# An antibody Fv against a Hyellaceae acyl carrier protein

A serine at the start of a helix, set between an aspartate and a leucine, is the landmark of this target, an acyl carrier protein from Hyellaceae. In this family, the serine of that motif normally bears the phosphopantetheine arm that holds acyl groups.

Target sequence: MVSETVGNIVSNCLDIEPEHVTPTANLANDLGMDSLSWQELLITLEERFAIQISDEIAGTLVTVQELIERVVLIIQAKNKQSLQLQL

Starting antibody Fv: VH: QVQLQESGPGLVKPSETLSVTCTVSGGSVSFLKVDWGWIRQPPGKGLEWIGSIDGFGKTNYNPSLKSRVTISVDTSKNQFSLKLSSVTAADTAVYYCARIEVMRDRTERGVGIYYFDHWGQGTLVTVSS VL: DIQMTQSPSTLSASVGDSVTITCRASQSISSYLAWYQQKPGKAPKLLIYKASTLQSGVPSRFSGSGSGTEFTLTISSLQPDDFATYYCQQDYSTPYTFGQGTKLEIK

Structure prediction before any mutation:
């Protein structure tokens, strides 16, 4: 679910076919990411999942799988924090 | 705060390769939200954009210089460099490195805004026999 | 390439005056224009981007306007620190190009 959504967002931001967005694909070398498309991708992910992706974290991401895993972790941390506030 | 510092030889002979290195501190050359650029200014004259490189390694060169220009990054030293081959006296200038802020234009999808928000102090390179 | 032409080339004014510098593009560049200030022996400093947006830390007496082919930089209530050379730059398309500069001198 999150992985499929992230993959579709990457495909749309780069105007590439979804089947090219594989877990091992290198965002720059394989998919052609540049500074402008990177900003569009980050903003779209942040808006879609209501999360914030820090510049420090964003700078460590090289593959599609790394991006998906980091987005999942950020969503999980947000959900855990919300549950703790209700308790 | 990001700071940029140029270094290189001040004198280069005609037909040789001009080489200048920019050392970045207070930020990373691998930062994916900016580009890194080179601009030159002949003494007493205006500014000319030479080219740029981003954190993904993508380069963009001024067509007037493209056949002679190479811009590269050394992530281990947090530096990016300019090489300009086959120089003549016309290449005598102050060479600036700069950070290029890249922003999405929120009023128009797929369009970017590019400006030089941090500059090095510049280094004069003289091409002379 | 998009040519940027500034006018005037040299402008004399007194502290407290208001001045306007014009930049014209050889084709429409929408609003993709920046203004820089440069003092002798120093690197340029960004003042304004996207024609009218003031860079952080730049005094509000600097303002920019325009779109298409004609742009202005206005400096109200000139201070001694404002006497410098000013450059416009288009970021509409590569190669990015600069105006030839306007030197603002103390009268």
């Amino acid at each position: 679910m999150v992985s499929e959504t992230v993959g579709n967002i990457v495909s749309n931001c780069l105007d590439i076919e979804p089947e090219h967005v594989t877990p091992t694909a290198n965002l720059a070398n394989d998919l052609g990411m540049d500074s402008l498309s990177w900003q569009e991708l980050l903003i779209t992910l942040e808006e879609r999942f209501a999360i914030q992706i820090s510049d420090e974290i964003a700078g460590t991401l090289v593959t599609v799988q790394e991006l998906i895993e980091r987005v999942v972790l950020i969503i999980q941390a947000k959900n855990k924090q919300s549950l703790q506030l209700q308790l | 705060q990001v700071q940029l510092q140029e270094s290189g030889p001040g004198l280069v002979k005609p037909s040789e390769t001009l080489s200048v290195t920019c050392t970045v501190s207070g930020g990373s050359v691998s930062f994916l939200k900016v580009d890194w650029g080179w601009i030159r200014q002949p003494p007493g004259k205006g500014l000319e954009w030479i080219g740029s490189i981003d954190g993904f390694g993508k380069t963009n060169y001024n067509p007037s210089l493209k056949s002679r220009v190479t811009i590269s990054v050394d992530t281990s030293k947090n530096q990016f460099s300019l090489k300009l081959s086959s120089v003549t006296a016309a290449d005598t200038a102050v060479y600036y490195c700069a950070r290029i802020e890249v922003m999405r234009d929120r009023t128009e999808r797929g369009v970017g805004i590019y400006y030089f928000d941090h500059w090095g102090q510049g280094t004069l390179v003289t091409v002379s026999s | 390439d998009i040519q940027m032409t500034q006018s005037p080339s040299t402008l004399s004014a007194s502290v407290g005056d208001s001045v306007t510098i014009t930049c014209r593009a050889s084709q429409s560049i929408s609003s993709y224009l920046a203004w820089y200030q440069q003092k002798p022996g120093k690197a340029p400093k960004l003042l304004i981007y996207k024609a009218s947006t003031l860079q952080s830390g730049v005094p509000s007496r600097f303002s920019g306007s325009g779109s298409g082919t004609e742009f202005t930089l206005t400096i109200s209530s000139l201070q001694p620190d404002d006497f410098a050379t000013y450059y416009c730059q288009q970021d509409y398309s590569t190669p990015y190009t600069f105006g030839q500069g306007t030197k603002l001198e103390i009268k």

Nothing here is measured experimentally; all structures and binding effects are computational predictions. Numbering is sequential along each chain and follows no antibody scheme. Every mutation is in the heavy chain, and each trial is compared with the baseline, the best design so far.

The starting model shows heavy-chain contacts and no light-chain ones. CDR-H1 hydrogen-bonds to the target's Ser35 and Gln39, while its Lys33 pairs with target Asp55. In CDR-H2, Phe56 lies against target Trp38 and the loop before Ser35, and Lys58 pairs with target Asp34. CDR-H3 reaches along the helix to target Glu40.

## The helix start at target Ser35 and Leu36

Trial 1 is the heavy-chain mutant Phe31Tyr, Leu32Val, Val102Leu and Val111Ala; predicted target binding is roughly preserved. In the baseline, these four positions rest against the target's Asp55, Trp38, Ser35 and Leu36, and Leu32 and Val102 add backbone hydrogen bonds. The changes are chemically conservative, but the variant cannot be placed reliably, so its contacts explain nothing. The starting design remains the baseline.

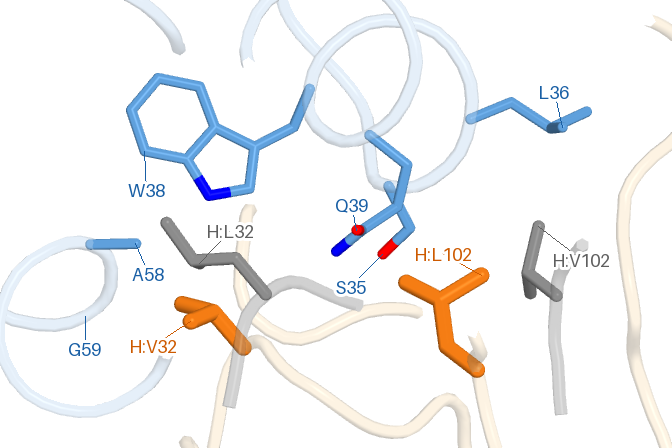
Heavy-chain Val102Leu and Leu32Val are shown with old side chains in gray, new ones in orange, and target residues including Ser35, Trp38 and Gln39 in blue. Dashes in these pictures mark polar contacts in a single prediction; the text goes by what most predictions agree on, which may be fewer bonds.

Trial 2 tests heavy-chain Tyr114Arg, and in this variant predicted recognition of the target is about equal to the baseline's. Tyr114 in CDR-H3 only grazes target Leu36, whereas arginine hydrogen-bonds to target Ser35, which heavy-chain Asp54 and Phe56 now also contact. Meanwhile CDR-H1 loses hydrogen bonds to target Ser35 and Gln39 and its salt bridge to target Asp55. Gains and losses may cancel, and the mutation is set aside.

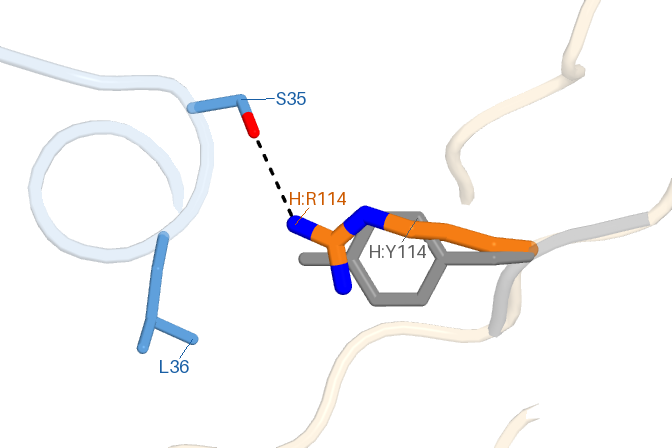
Heavy-chain Tyr114Arg is shown near target Ser35 and Leu36, with the old binder laid onto the new pose.

Trial 3 combines heavy-chain Val111Glu and Tyr114Arg, and the predicted outcome is a gain of affinity. Glu111 rests against target Leu36, which valine only brushed, while Arg114 merely skims target Ser35. The pose shifts. CDR-H1 gives up hydrogen bonds to target Ser35 and Gln39, Phe31 moves from target Asp55 to Glu56 and Gly59, and Leu32 makes a backbone-to-backbone hydrogen bond with that glycine. Since Tyr114Arg alone is neutral, Val111Glu appears to matter, alone or in partnership. Both mutations enter the baseline.

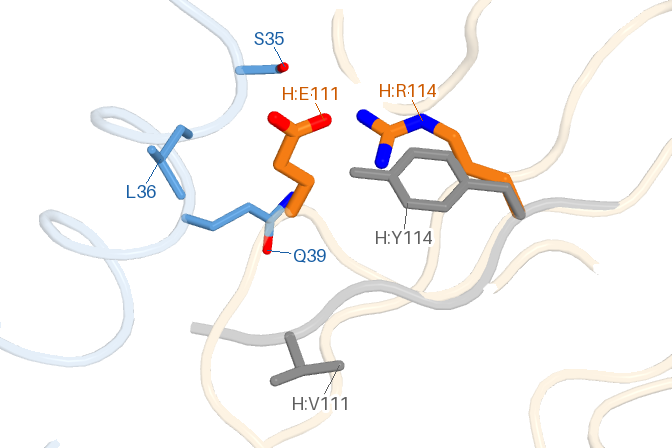
Heavy-chain Val111Glu and Tyr114Arg are shown near target Ser35, Leu36 and Gln39, with the old binder laid onto the new pose.

## The target's Asp34 loop and acidic helix face

Trial 4 makes heavy-chain Lys58Arg, after which predicted binding to the target is sharply reduced. Lys58 forms a salt bridge with target Asp34. Arginine keeps the charge but spreads it over a larger, flat group, which may fit poorly in this setting. With no dependable pose, the cause stays open, and Lys58 is retained.

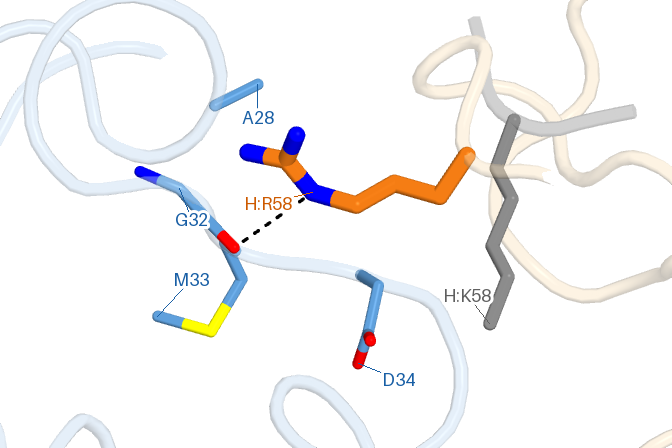
Heavy-chain Lys58Arg is shown beside target Gly32, Met33 and Asp34.

In trial 5, heavy-chain Arg109Lys renders the binder less potent in the prediction. Arg109 in CDR-H3 bridges the target's Glu40 and Glu47 and lies across Ile43 between them. The variant's placement is uncertain, but lysine's single amino group is plausibly less able to serve both carboxylates. Arg109 stays.

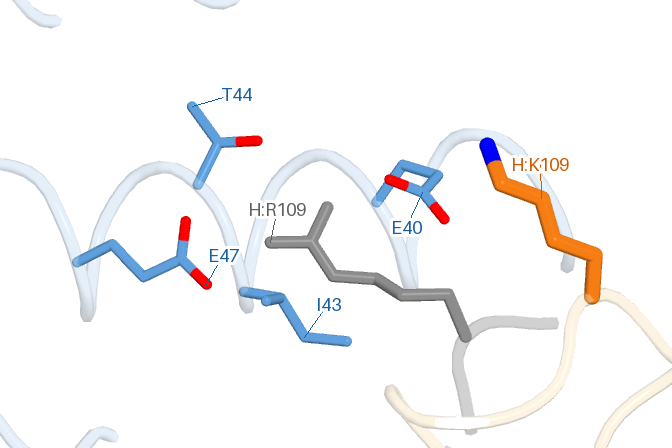
Heavy-chain Arg109Lys is shown near target Glu40, Ile43 and Glu47, with the variant laid onto the earlier pose.

Trial 6 is the heavy-chain mutant Lys33Phe and Arg109Gly; predicted target binding is diminished. Lys33 leans on target Asp55 and, in the shifted pose, pairs with target Glu56. Phenylalanine cannot make that salt bridge, and glycine removes the side chain spanning target Glu40 and Glu47. No reliable model separates the two effects, and neither mutation is kept.

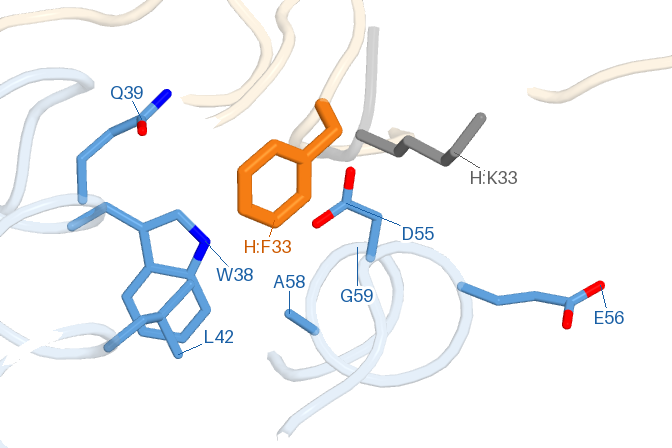
Heavy-chain Lys33Phe is shown among target Trp38, Asp55, Glu56 and Gly59.

Trial 7 tests heavy-chain Phe56Asn, and in this variant predicted recognition is far poorer than in the baseline. The Phe56 ring covers the target's Ala28, Met33, Asp34, Ser35 and Trp38. The variant has no convincing pose, but a small polar amide probably cannot replace that broad nonpolar surface. Phe56 is retained.

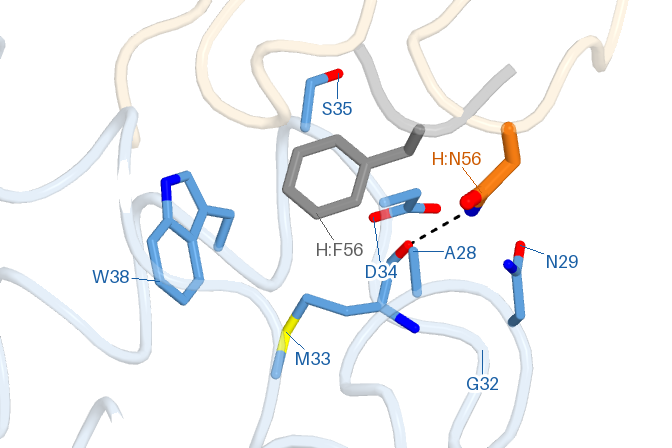
Heavy-chain Phe56Asn is shown beside target Ala28, Met33, Asp34, Ser35 and Trp38.

Trial 8 brings together heavy-chain Asp54Val, Arg104Lys, Arg109Lys and Gly110Lys, and the predicted outcome is a loss of affinity. Asp54 and Gly110 make only glancing contacts. Arg104, however, lies along target Gln39 and Leu42, pairs with target Glu46 and Asp55, and hydrogen-bonds to the backbone of target Ile53. Lysine would struggle to do all this, but the new contacts are unknown and Arg109Lys is already unfavorable alone. The set is dropped.

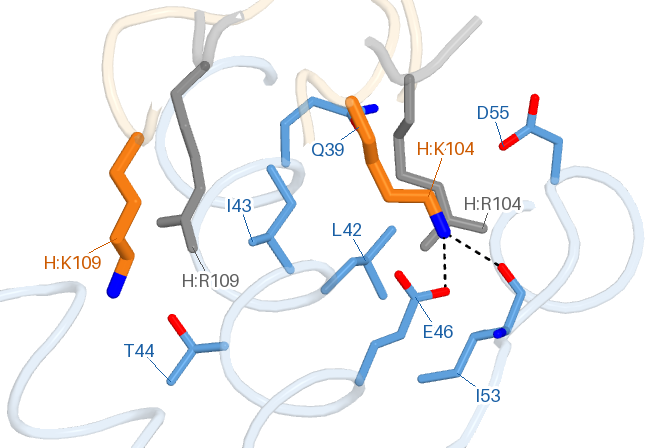
Heavy-chain Arg104Lys and Arg109Lys are shown near target Gln39, Ile43, Glu46 and Asp55.

Trial 9 makes heavy-chain Val102Thr, after which modelled binding is greatly reduced. Val102 only brushes target Gln39, and threonine has nearly the same shape, so the contacts do not account for a loss this large. The hydroxyl might disturb CDR-H3 itself, though there is no trustworthy pose to check. Val102 stays.

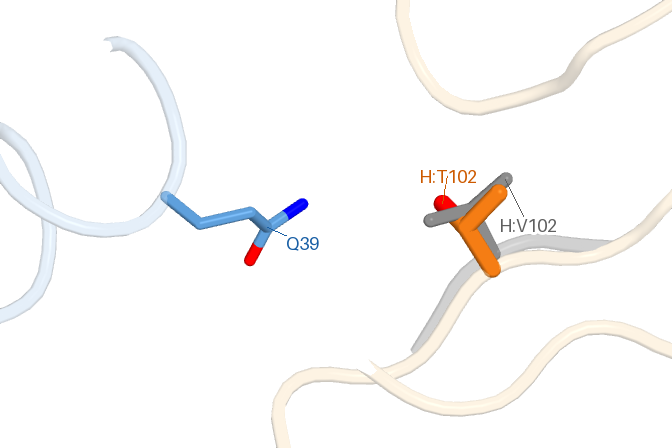
Heavy-chain Val102Thr is shown beside target Gln39, with the variant laid onto the earlier pose.

## The surface around target Trp38 and Gly59

In trial 10, heavy-chain Leu32Phe, Phe56Ser, Arg106Ile and Gly110Arg render the binder much less potent, as computed. Leu32 sits against target Trp38 and Gly59, and Arg106 pairs with target Glu46. The set enlarges the first, neutralizes the second, strips away the Phe56 ring and adds bulk near target Leu36 and Gln39. The pose is unresolved and any of these could contribute, so all are discarded.

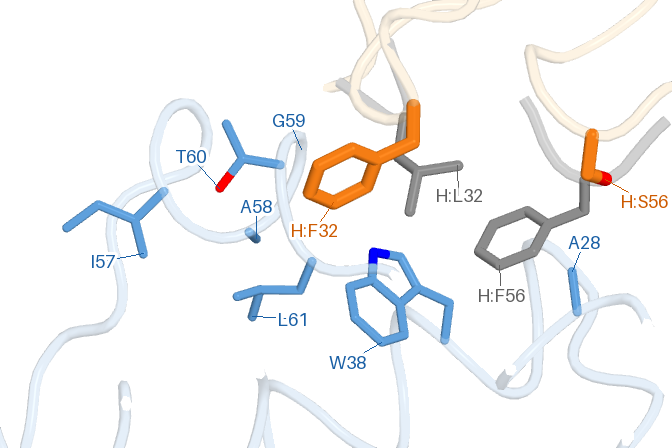
Heavy-chain Leu32Phe and Phe56Ser are shown near target Ala28, Trp38 and Gly59, with the variant laid onto the earlier pose.

Trial 11 is the heavy-chain mutant Leu32Ile and Phe56Gln; predicted target binding is diminished. Both original side chains touch target Trp38. Isoleucine moves the branch closer to the backbone that bonds to target Gly59, and glutamine again puts an amide in place of the ring. The result agrees with Phe56Asn, but without a firm pose or a single mutant, Leu32Ile cannot be judged. The baseline stands.

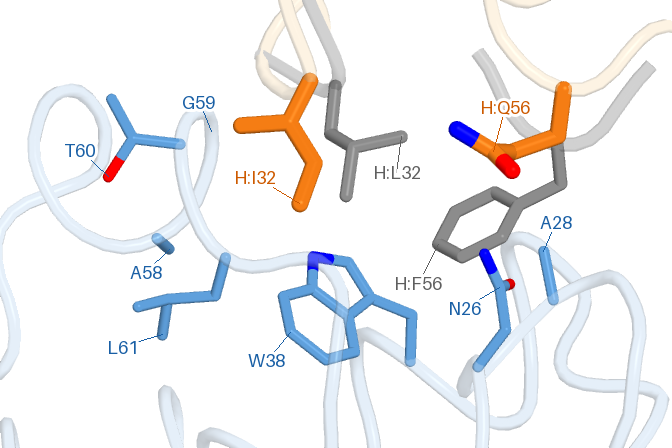
Heavy-chain Leu32Ile and Phe56Gln are shown near target Ala28, Trp38 and Gly59, with the variant laid onto the earlier pose.

Trial 12 tests heavy-chain Phe31Trp, Leu32Ile, Met103Leu and Arg109Phe, and predicted recognition is far poorer than in the baseline. Phe31 and Leu32 both lie on target Gly59, while Met103 only skims target Asp55. Tryptophan adds bulk, and Phe109 cannot form salt bridges with target Glu40 and Glu47. That missing charge is a plausible contributor, although the variant settles into no clear pose. None is kept.

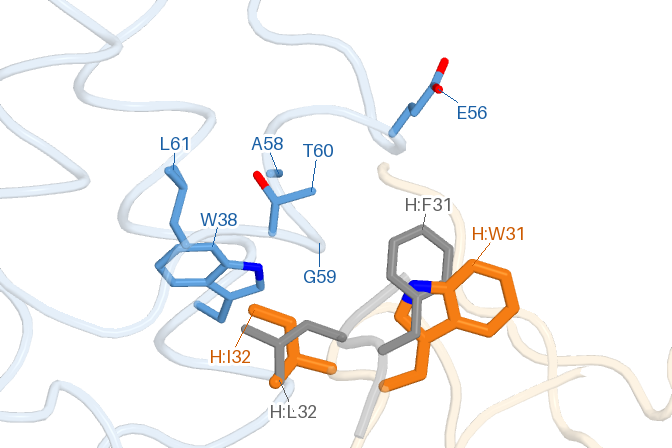
Heavy-chain Leu32Ile and Phe31Trp are shown near target Trp38, Glu56, Gly59 and Thr60.

Trial 13 combines heavy-chain Lys33Leu, Gly55Ala, Lys58Arg and Met103Thr, and the predicted outcome is a large gain of affinity. Leu33 gives up the salt bridge to target Glu56 and nestles against the target's Trp38, Asp55, Ala58 and Gly59, a largely nonpolar patch that plausibly suits leucine. Arg58 keeps the salt bridge with target Asp34 and also lies against that residue. Ala55 newly grazes target Ala28, and Thr103 brushes target Gln39.

Elsewhere, heavy-chain Phe31 trades target Glu56 for Thr60, Leu32 reaches target Leu27, and Asp54 hydrogen-bonds to the backbone of target Ser35. No single mutation can take the credit. Lys58Arg is strongly unfavorable alone, so its effect seems to depend on its companions or be outweighed by them. All four enter the baseline.

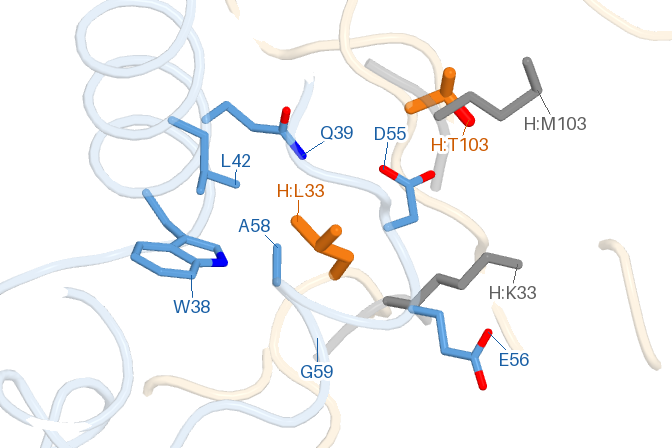
Heavy-chain Lys33Leu and Met103Thr are shown near target Trp38, Gln39, Asp55, Ala58 and Gly59.

## Target Leu36 and the patches flanking its helix

Trial 14 makes heavy-chain Glu111Gln, after which predicted binding is improved. Glutamate and glutamine both merely graze target Leu36. Elsewhere, Arg58 exchanges its salt bridge to target Asp34 for a hydrogen bond to the backbone of target Gly32, Leu33 leaves target Trp38, and Arg104 lets go of target Ile53. These changes do not clearly explain the gain. Removing a negative charge near an acidic target may help, and Trial 3's benefit may have owed more to side-chain length than charge. Gln111 joins the baseline.

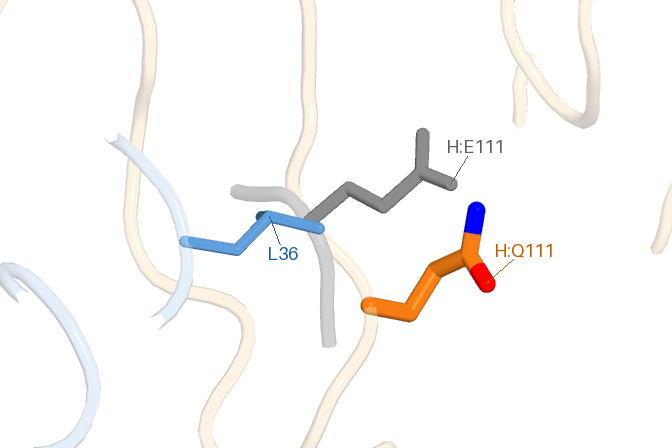
Heavy-chain Glu111Gln is shown beside target Leu36.

In trial 15, heavy-chain Leu33Ile, Phe56Leu, Arg104Ala and Arg114Lys render the binder far less potent in the prediction. Leu33 and Phe56 supply close packing, Arg104 bonds to target Gln39 and Asp55, and Arg114 now hydrogen-bonds to target Ser35 while resting on Leu36. Alanine cannot make the Arg104 side-chain bonds, and the other mutations reshape established contacts. The variant cannot be placed with confidence, nor the loss apportioned, and the set is dropped.

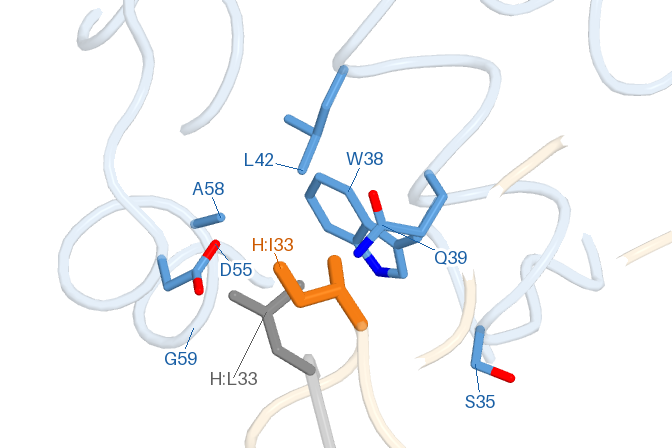
Heavy-chain Leu33Ile is shown among target Trp38, Leu42, Asp55, Ala58 and Gly59.

Trial 16 is the heavy-chain mutant Leu33Tyr; predicted target binding is greatly diminished. Leu33 fits against the target's Asp55, Ala58 and Gly59. No reliable pose emerges, but a long, rigid ring may be too large for that space, which would also fit the result of the variant containing Phe33. Leu33 stays.

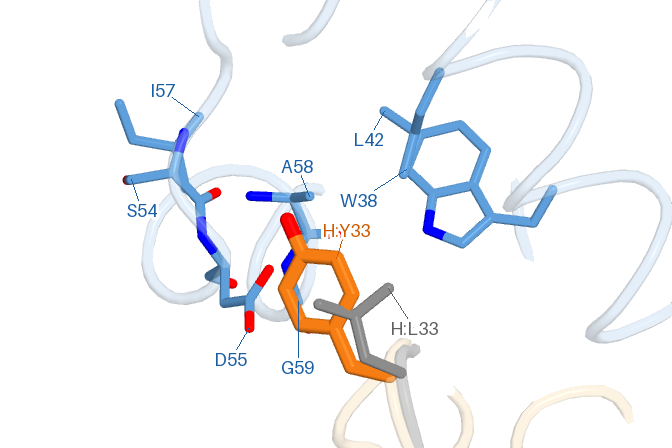
Heavy-chain Leu33Tyr is shown near target Trp38, Asp55, Ala58 and Gly59, with the variant laid onto the earlier pose.

Trial 17 tests heavy-chain Phe56Leu, Thr103Tyr, Arg109Gly and Arg114Phe, and predicted recognition is far poorer than in the baseline. Leucine offers less surface than the Phe56 ring, and tyrosine adds bulk beside target Gln39. The new residues at 109 and 114 cannot reproduce the arginines' bonds to target Glu40, Glu47 and Ser35. The pose is again uncertain, the effects cannot be separated, and the baseline is unchanged.

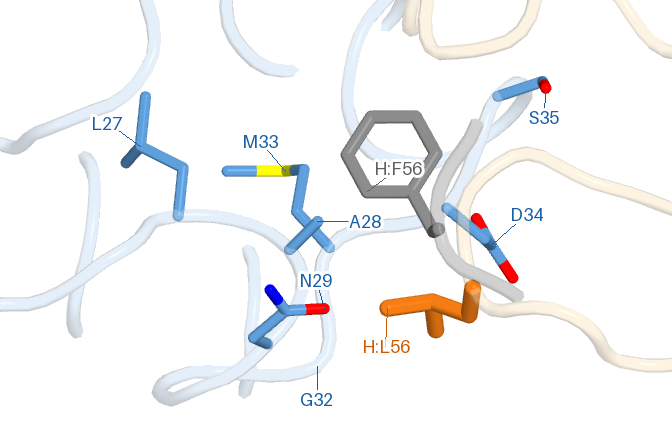
Heavy-chain Phe56Leu is shown beside target Leu27, Ala28, Met33, Asp34 and Ser35.

## What the target wants from a binder

The best design is that of trial 14, carrying heavy-chain Lys33Leu, Gly55Ala, Lys58Arg, Met103Thr, Glu111Gln (originally valine) and Tyr114Arg. It is predicted to bind far better than the start, with a confidently modelled interface.

Final sequence: VH: QVQLQESGPGLVKPSETLSVTCTVSGGSVSFLLVDWGWIRQPPGKGLEWIGSIDAFGRTNYNPSLKSRVTISVDTSKNQFSLKLSSVTAADTAVYYCARIEVTRDRTERGQGIRYFDHWGQGTLVTVSS VL: DIQMTQSPSTLSASVGDSVTITCRASQSISSYLAWYQQKPGKAPKLLIYKASTLQSGVPSRFSGSGSGTEFTLTISSLQPDDFATYYCQQDYSTPYTFGQGTKLEIK

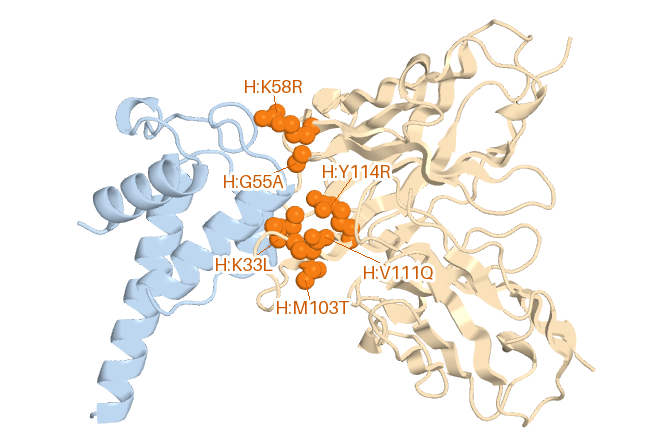
The whole final complex is shown with the target in pale blue, the binder in pale orange, and side chains that differ from the start as orange spheres.

The predictions favor nonpolar side chains around the target's Trp38 and Gly59. Heavy-chain Phe56 spreads over Trp38 and the neighboring loop, and every variant replacing it fares worse, though only asparagine is tested alone. Phe31, Leu32 and Leu33 cover the Gly59 region, with Leu32 adding a backbone hydrogen bond.

Along the acidic helix face, the predictions favor arginines, which can both pair with carboxylates and lie across target Ile43. Heavy-chain Arg104 meets target Asp55, Arg106 meets Glu46, and Arg109 spans Glu40 and Glu47, with the most direct evidence at 109. Heavy-chain Asp54 and Arg114 hydrogen-bond to target Ser35, and Arg58 to the backbone just before it. Neutral glutamine is preferred to glutamate at heavy-chain 111. Heavy-chain Glu101 remains close to the like charge of target Asp55, a possible repulsion that is untested.

The predictions argue against heavy-chain tyrosine at 33, a small polar residue at 56, threonine at 102 and lysine at 109. They also caution against moving a mutation between backgrounds, since Arg58 is unfavorable alone yet belongs to the best design.